Substitutions in a nanobody against a putative cyanobacterial endonuclease domain

The surface this nanobody covers is mostly loop, with a few helical residues, and mixes hydrophobic side chains with charges of both signs. It belongs to a putative restriction endonuclease domain-containing protein from Cyanobacteriota. Every structure and binding outcome here is computed, not measured.

Target: MVEAVSQLMTLEEFWDWYPDGYGRYELRNGVPIEMQPTGTHGQVGGFLSAELVVEIKRLQLPYIIPLEALIKPINTDKSAYNPDVTVLDQTALEDEPFWKKRSTITFGKSIRVAIEVVSTNWRDDYGHKLMDYEALGIPEYWIVDYLGLGGRRYIGSPKQPTFSVYQLVDGEYQGQQFRGSDRVISPTFPELNLTAEQVFAAGM

Starting nanobody: QVQLVESGGGLVQAGGSLRLSCAASGFTSSILLMAWYRQAPGKEREWVAAIETKDGDTKYADSVKGRFTISRDNAKNTVYLQMNSLKPEDTAVYYCYVMSASQYWGQGTQVTVSA

The two are predicted to dock like this:
């Protein structure tokens, strides 16, 4: 007799399970994971959100940055990601079947930029999230490694704080990395005037 | 294997009606939503209407509210789009869309509304 020893959660069950309040969660291969950022991690995400909102307003772009957005990968109902910062195209949200009720995005065209601020779980950011966001067709993906935690194959040796921008080109992400006084280059925000070290300093 | 079989498209005069259907089969996971999208020549594919399978909640694009009705037959996993008061601007290829664990698109059915 084979007993079912795990109850892996589907996206629909995750939506019904999602608690009211201030906690933020992701669904990863059927397991709900509470996101518990440090204060400095939150300062980096908060700084980026503020700088991008200022730029959005200055240029009158039809983008919004919600407090939270879930992203469903294209080939599973057992995962839902919750990036630290998500820049949405407000004009595309009418086409999103689960946005109004479930705060969930299912089409990559609805997202201008997904942004992860790196923590000790950096393998997720450089690994399966990068691949899933690429497959979903998200135009840009930023990995903000303000502590230089990422693996050497991703951020080099010796490790140092690294701001990675992946741009979707012909269905595949192509990455650029910015460090120190490098100005961050983003096709979505071509006039953005931020250096990598300014972003990292928000978490110091 | 997953199959979406669309039918009901065709040529109709402005003011007329058509009923599209899409029969979904071969799903091993629960269907979360069934919907219709459309794409006119030279334009991007756009959402038309959706129905959530659990609650039966329906939603419509502003351009079709009051003229189109989405419904489904739970026993057959079939979604319908009743299109009334058709206009030439409704001319497009209409695509059935089904979301479960993955997302599935039908092959499309042509709807042409003559003036």
């Amino acid at each position: 007799m084979v007993e079912a020893v795990s109850q892996l959660m589907t996206l629909e069950e995750f939506w019904d399970w999602y608690p009211d309040g201030y906690g933020r969660y992701e669904l990863r291969n059927g397991v709900p994971i509470e996101m518990q950022p440090t204060g400095t991690h939150g300062q980096v995400g908060g700084f980026l959100s503020a700088e991008l909102v200022v730029e959005i307003k200055r240029l009158q772009l039809p983008y919004i940055i919600p407090l939270e957005a879930l992203i469903k990968p294209i080939n599973t109902d057992k995962s839902a990601y919750n990036p630290d910062v998500t820049v949405l195209d407000q004009t595309a949200l009418e086409d999103e079947p689960f946005w109004k009720k479930r705060s969930t995005i299912t089409f990559g065209k609805s997202i201008r930029v997904a942004i992860e601020v790196v923590s000790t779980n950096w393998r997720d950011d450089y690994g399966h999230k990068l691949m899933d966001y690429e497959a979903l067709g998200i135009p840009e993906y930023w990995i903000v490694d303000y502590l230089g935690l990422g693996g050497r194959r991703y951020i080099g040796s010796p490790k140092q704080p690294t701001f990675s921008v992946y741009q979707l080109v012909d269905g595949e992400y192509q990455g650029q990395q910015f460090r120190g006084s490098d100005r961050v280059i983003s096709p979505t925000f071509p006039e953005l005037n931020l250096t990598a070290e300014q972003v990292f300093a928000a978490g110091m | 294997q997953v199959q979406l079989v669309e039918s009901g498209g065709g040529l109709v005069q402005a003011g007329g009606s058509l009923r599209l259907s899409c029969a979904a089969s071969g799903f091993t996971s629960s269907i979360l939503l069934m919907a219709w999208y459309r794409q006119a020549p030279g334009k991007e594919r756009e959402w038309v209407a959706a129905i959530e399978t659990k609650d039966g909640d329906t939603k419509y694009a502003d351009s079709v509210k009051g003229r189109f009705t989405i419904s489904r037959d739970n026993a057959k996993n079939t979604v319908y789009l009743q299109m009334n008061s058709l206009k030439p601007e409704d001319t497009a290829v209409y695509y059935c869309y089904v979301m479960s664990a993955s997302q599935y698109w039908g092959q499309g059915t042509q709807v042409t509304v003559s003036a």

Numbering is sequential along each chain, not an antibody scheme. Each step modifies the incumbent, the best design so far, and substitutions are always in the binder.

Step 1. K59S/Y97R is predicted to bind far more weakly. Y97 in CDR3 lies against target F107, while K59 in CDR2 only grazes target E96 and P97. The variant has no reliable pose. Putting a charge against a phenyl ring is a plausible cause, though the serine may contribute.

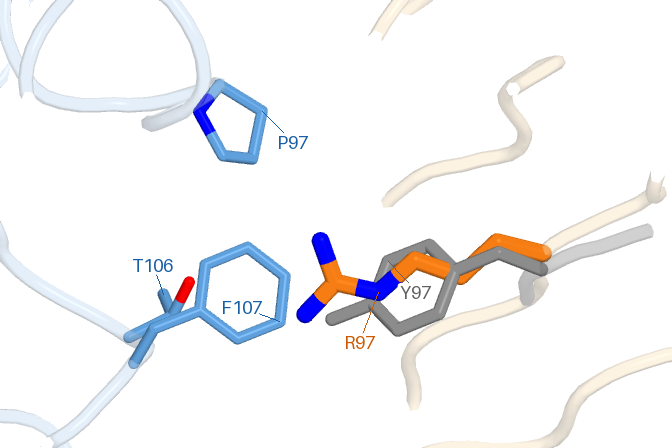
Y97R near target P97, T106 and F107, with the old side chain gray, the new one orange and target residues blue. The close-ups each come from a single predicted structure, whose polar contacts are dashed; the description keeps to bonds found in a majority of the models.

Step 2. E52K/M99L makes a much poorer predicted binder. E52 in CDR2 touches target F98 and pairs with K101; M99 in CDR3 rests on target K72, F98 and T106. The variant cannot be placed with confidence. Lysine could repel target K101, and branched leucine may fit less well than flexible methionine.

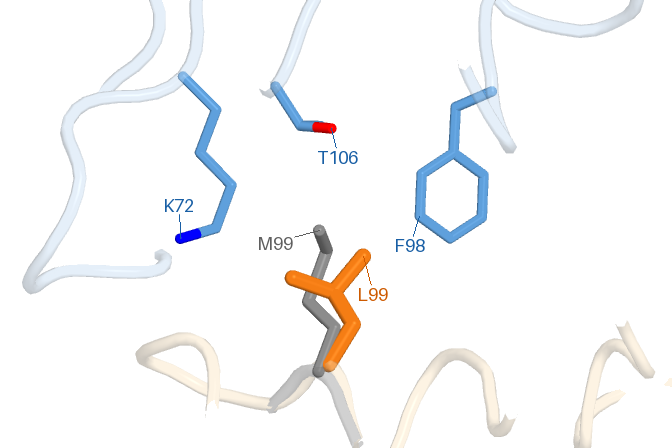
M99L, laid onto the earlier design's pose, near target K72, F98 and T106.

Step 3. With L32V/Q103R, the modelled interaction gets much weaker. L32 in CDR1 leans on target E12, and Q103 in CDR3 hydrogen-bonds to the backbone of target T106. No dependable pose emerges. Valine's shorter reach or arginine's length and charge could be responsible.

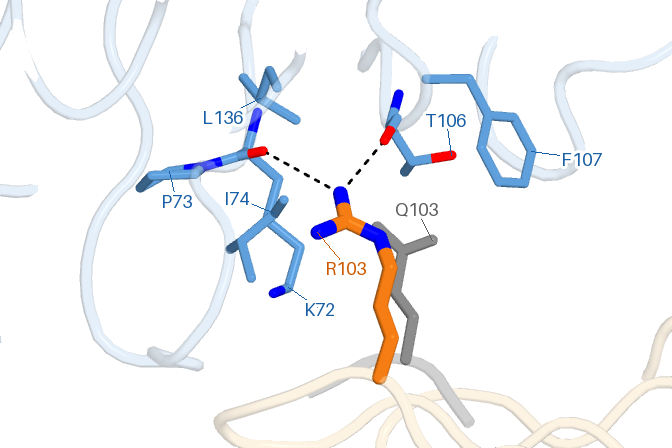
Q103R near target K72, I74, T106 and F107.

Step 4. L32F/A101T is predicted to be very harmful. Besides enlarging the side chain at target E12, it alters CDR3's A101, whose backbone bonds to target K72, T76 and D77. Beta-branched threonine might disturb that pairing, but without a trustworthy pose this is conjecture.

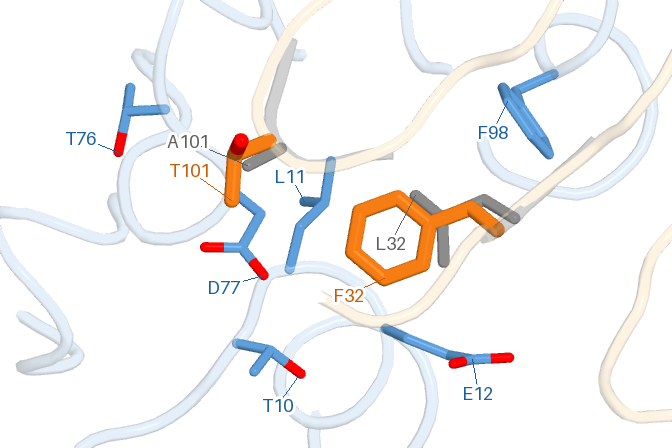
L32F/A101T near target E12, T76, D77 and F98.

Step 5. E52D is predicted to bind more tightly and becomes the incumbent. The shorter acid gives up the salt bridge to target K101 and only brushes F98 and R102. Binder L32 gains target F98 and M99 gains F107, while framework residues Y37 and W47 lose packing. Perhaps trimming the side chain lets the CDRs settle better onto the two rings.

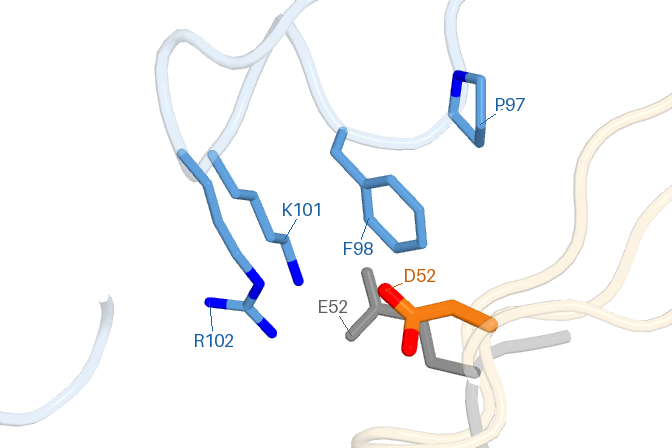
E52D near target F98, K101 and R102.

Step 6. L32K/L33F gives a far weaker modelled interaction. Both CDR1 leucines touch target F98, with L32 also on E12 and L33 on P97. The variant finds no convincing pose. Charge at 32 or a rigid ring at 33 may suit this hydrophobic patch poorly.

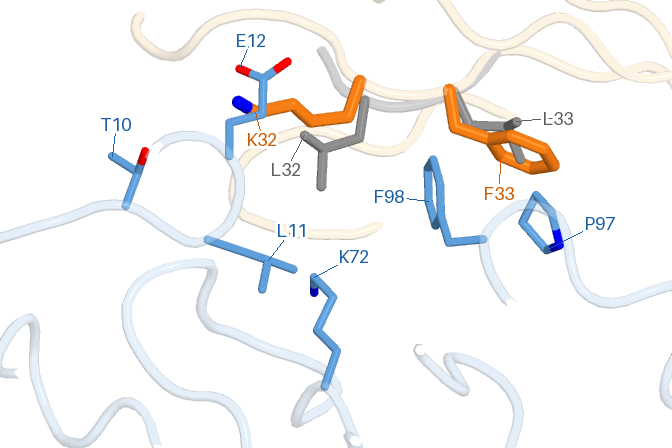
L32K/L33F, laid onto the earlier design's pose, near target E12, P97 and F98.

Step 7. L32Y/K59Y is predicted to be harmless but no improvement, so the incumbent stays. Y32 keeps target E12 and F98, adds L11 and W15, and hydrogen-bonds to D77. Y59 trades lysine's bond to the target E94 backbone for one to K101. Framework contacts return, but binder M99 loses target F107. Position 32 can evidently hold a ring, although the extra contacts bring no net gain.

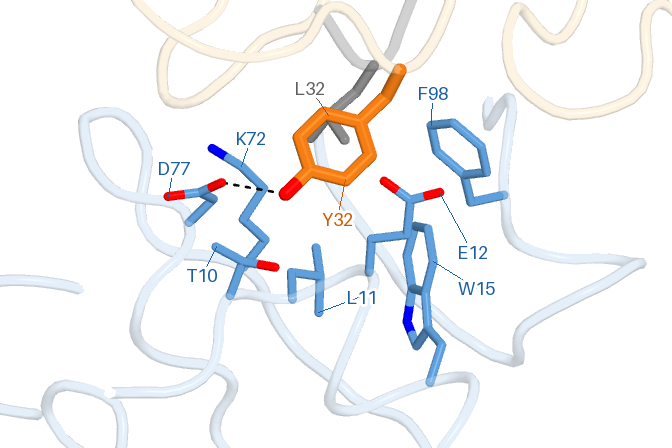
L32Y near target L11, E12, W15, D77 and F98.

Step 8. D55E/Y97F yields a better predicted binder and is carried forward. The longer acid in CDR2 keeps salt bridges to target K101 and R102, and F97 keeps F107 without needing the hydroxyl. Binder Q103 gains target I74 and bonds to the T106 backbone, though binder K54 now nears the like-charged R102. Both substitutions preserve their partners, so neither can be singled out.

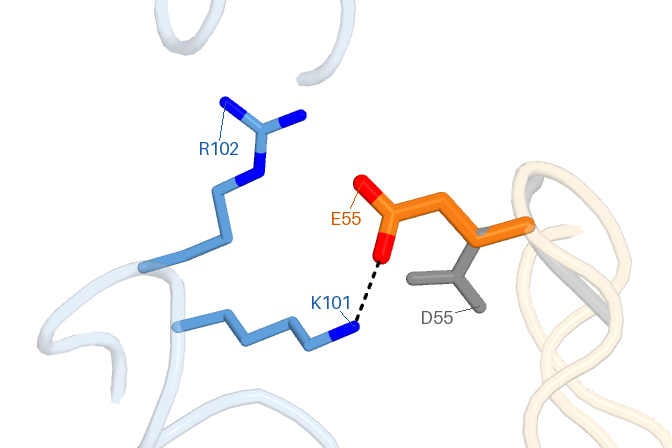
D55E near target K101 and R102.

Step 9. S102N/Q103D is predicted to bind more weakly. In CDR3, S102 only skims target I74 and N75, whereas N102 packs and hydrogen-bonds with N75. D103, however, loses glutamine's contact with target I74 and its bond to T106, and scarcely reaches F107. A short acid probably suits this hydrophobic spot poorly, although asparagine may share the blame.

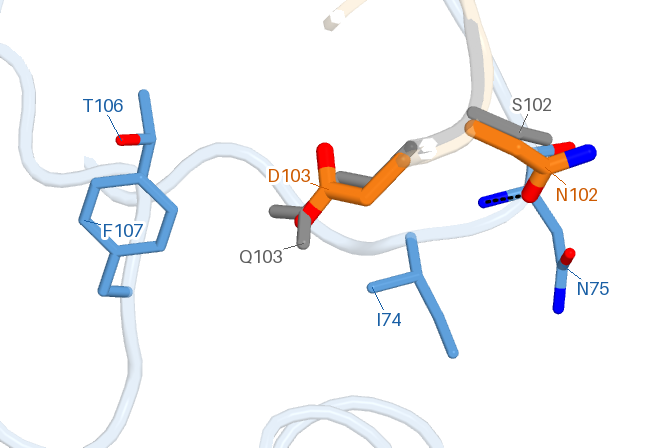
S102N/Q103D near target I74, N75, T106 and F107.

Step 10. T53V/Q103H strengthens the modelled interaction and takes over as incumbent. Position 53 in CDR2 has no persistent target contact before or after. H103 retains target I74, F107 and the T106 backbone bond, as befits a flat ring that can also donate a hydrogen bond. Binder S29, L32 and M99 gain target D77, K72 and F98 respectively, while E55 loses K101 and A101 loses packing on D77. Valine could act indirectly, so the credit remains undivided.

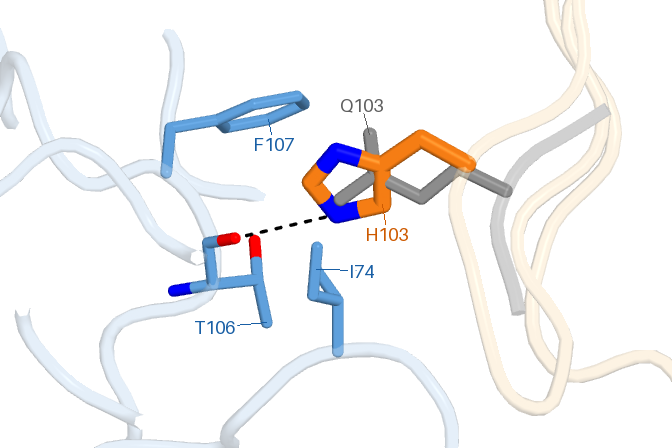
Q103H near target I74, T106 and F107.

Step 11. S102R alone is predicted to bind far more weakly. Where serine makes only glancing contact, arginine presses on target N75, and the backbone bond from binder A101 to N75 disappears. Binder S29 also loses target D77, though E55 regains K101 and W47 regains D95. The large cation appears to unsettle CDR3's backbone pairing.

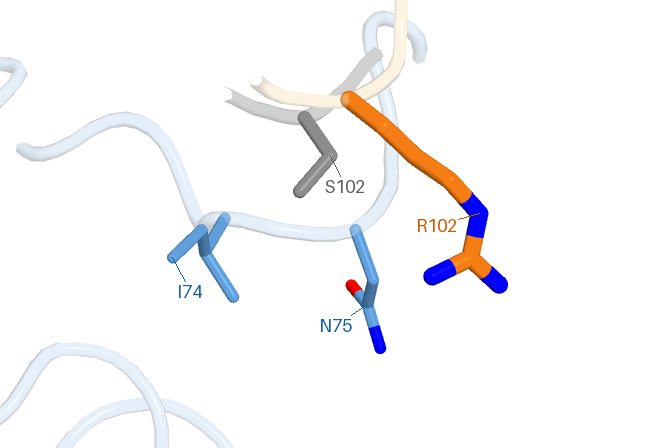
S102R near target I74 and N75.

Step 12. S100D is predicted to be harmful. The backbone of S100 in CDR3 hydrogen-bonds to target K72; aspartate loses that bond and forms no salt bridge in return. Binder M99 and S29 also lose target F107 and D77, while A101 gains packing on N75. This suggests that loop shape matters more here than an opposite charge near the lysine.

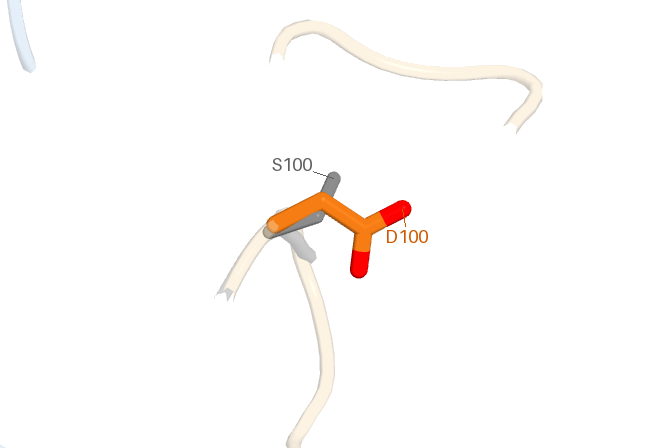
S100D, with no target residue near enough to be drawn.

Step 13. F97W/S102F produces a much poorer predicted binder. It enlarges the ring facing target F107 and replaces the small serine beside target K72, I74 and N75. The pose becomes uncertain. Crowding at 102 would agree with the arginine result, but tryptophan may also be too large.

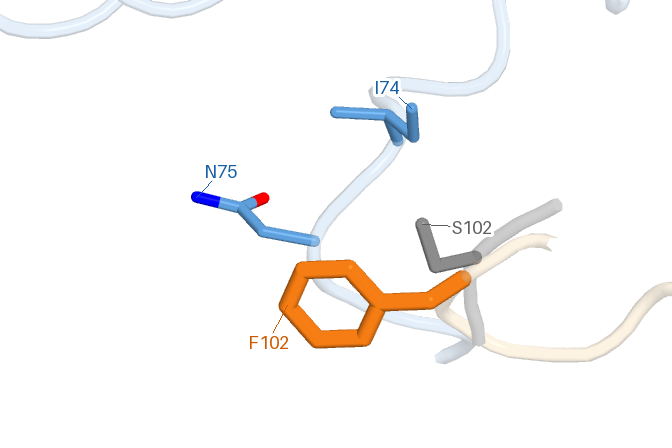
S102F near target I74 and N75.

Step 14. K59M/A101D is predicted to be helpful and becomes the incumbent. Methionine exchanges lysine's bond to the target E94 backbone for nonpolar contact with P97. D101 keeps alanine's backbone bonds to target K72, N75 and T76 and its packing on T76, with no new salt bridge. Covering the proline is the visible change, but the aspartate may help too.

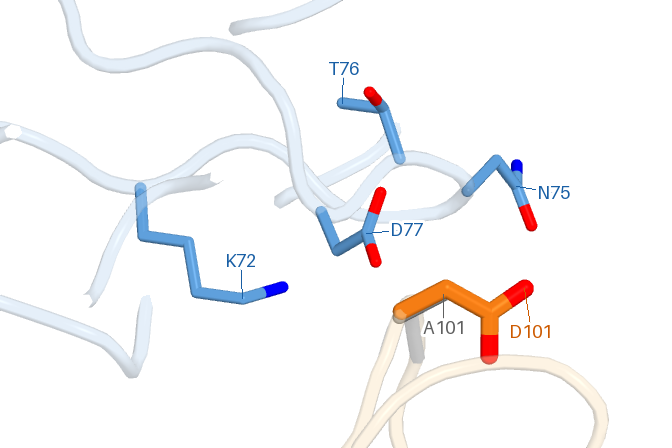
A101D near target K72, N75, T76 and D77.

Step 15. With F97G/D101E, the modelled interaction weakens sharply. Glycine abandons target F107. E101 preserves the backbone bonds and adds packing on target N75, to which binder S102 now hydrogen-bonds, while S29 loses D77. Removing the ring is the likelier cause, though it is not tested alone.

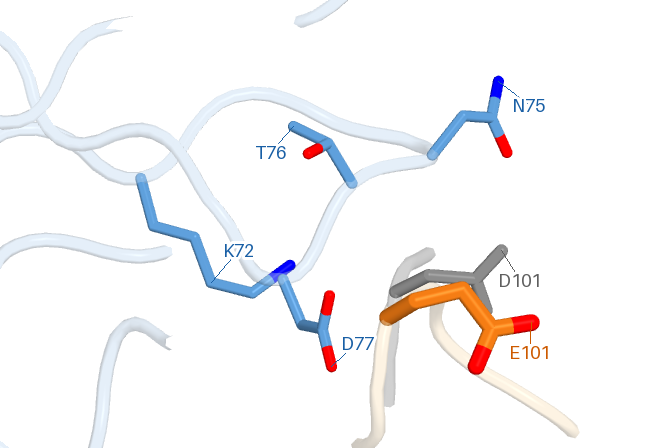
D101E near target K72, N75, T76 and D77.

The best design overall comes from step 14 and carries E52D/T53V/D55E/K59M/Y97F/A101D/Q103H. It is predicted to bind far more tightly than the starting nanobody, with a confidently modelled interface.

Final nanobody: QVQLVESGGGLVQAGGSLRLSCAASGFTSSILLMAWYRQAPGKEREWVAAIDVKEGDTMYADSVKGRFTISRDNAKNTVYLQMNSLKPEDTAVYYCFVMSDSHYWGQGTQVTVSA

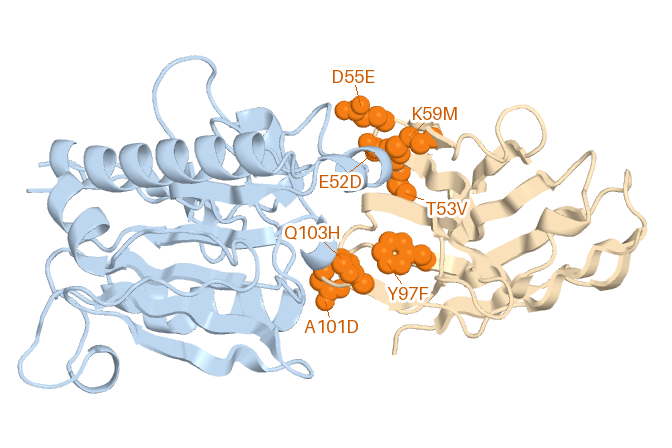
The final complex, with the target pale blue, the binder pale orange and side chains that differ from the start as orange spheres.

The predictions favor hydrophobic cover for target P97, F98 and F107, supplied by binder L32, L33, M59, M99 and a phenyl ring at 97. Histidine at 103 suits target I74 and F107 while bonding to the T106 backbone. The backbone of binder 100 and 101 pairs with the target's K72–T76 loop, with serine preferred at 100 and 102 and aspartate accommodated at 101. In CDR2, acids at 55 and 57 meet target K101, with 55 also reaching R102; K54 pairs with target D16, and 52 does better with the shorter acid.

The clearest things to avoid are arginine at 102 and aspartate at 100. Paired substitutions also argue, less directly, against arginine, tryptophan or glycine at 97, lysine at 52, a charge at 103 and a large ring at 102. Added contacts do not by themselves make a better predicted binder, and the favored designs keep both the hydrophobic cover and the backbone pairing.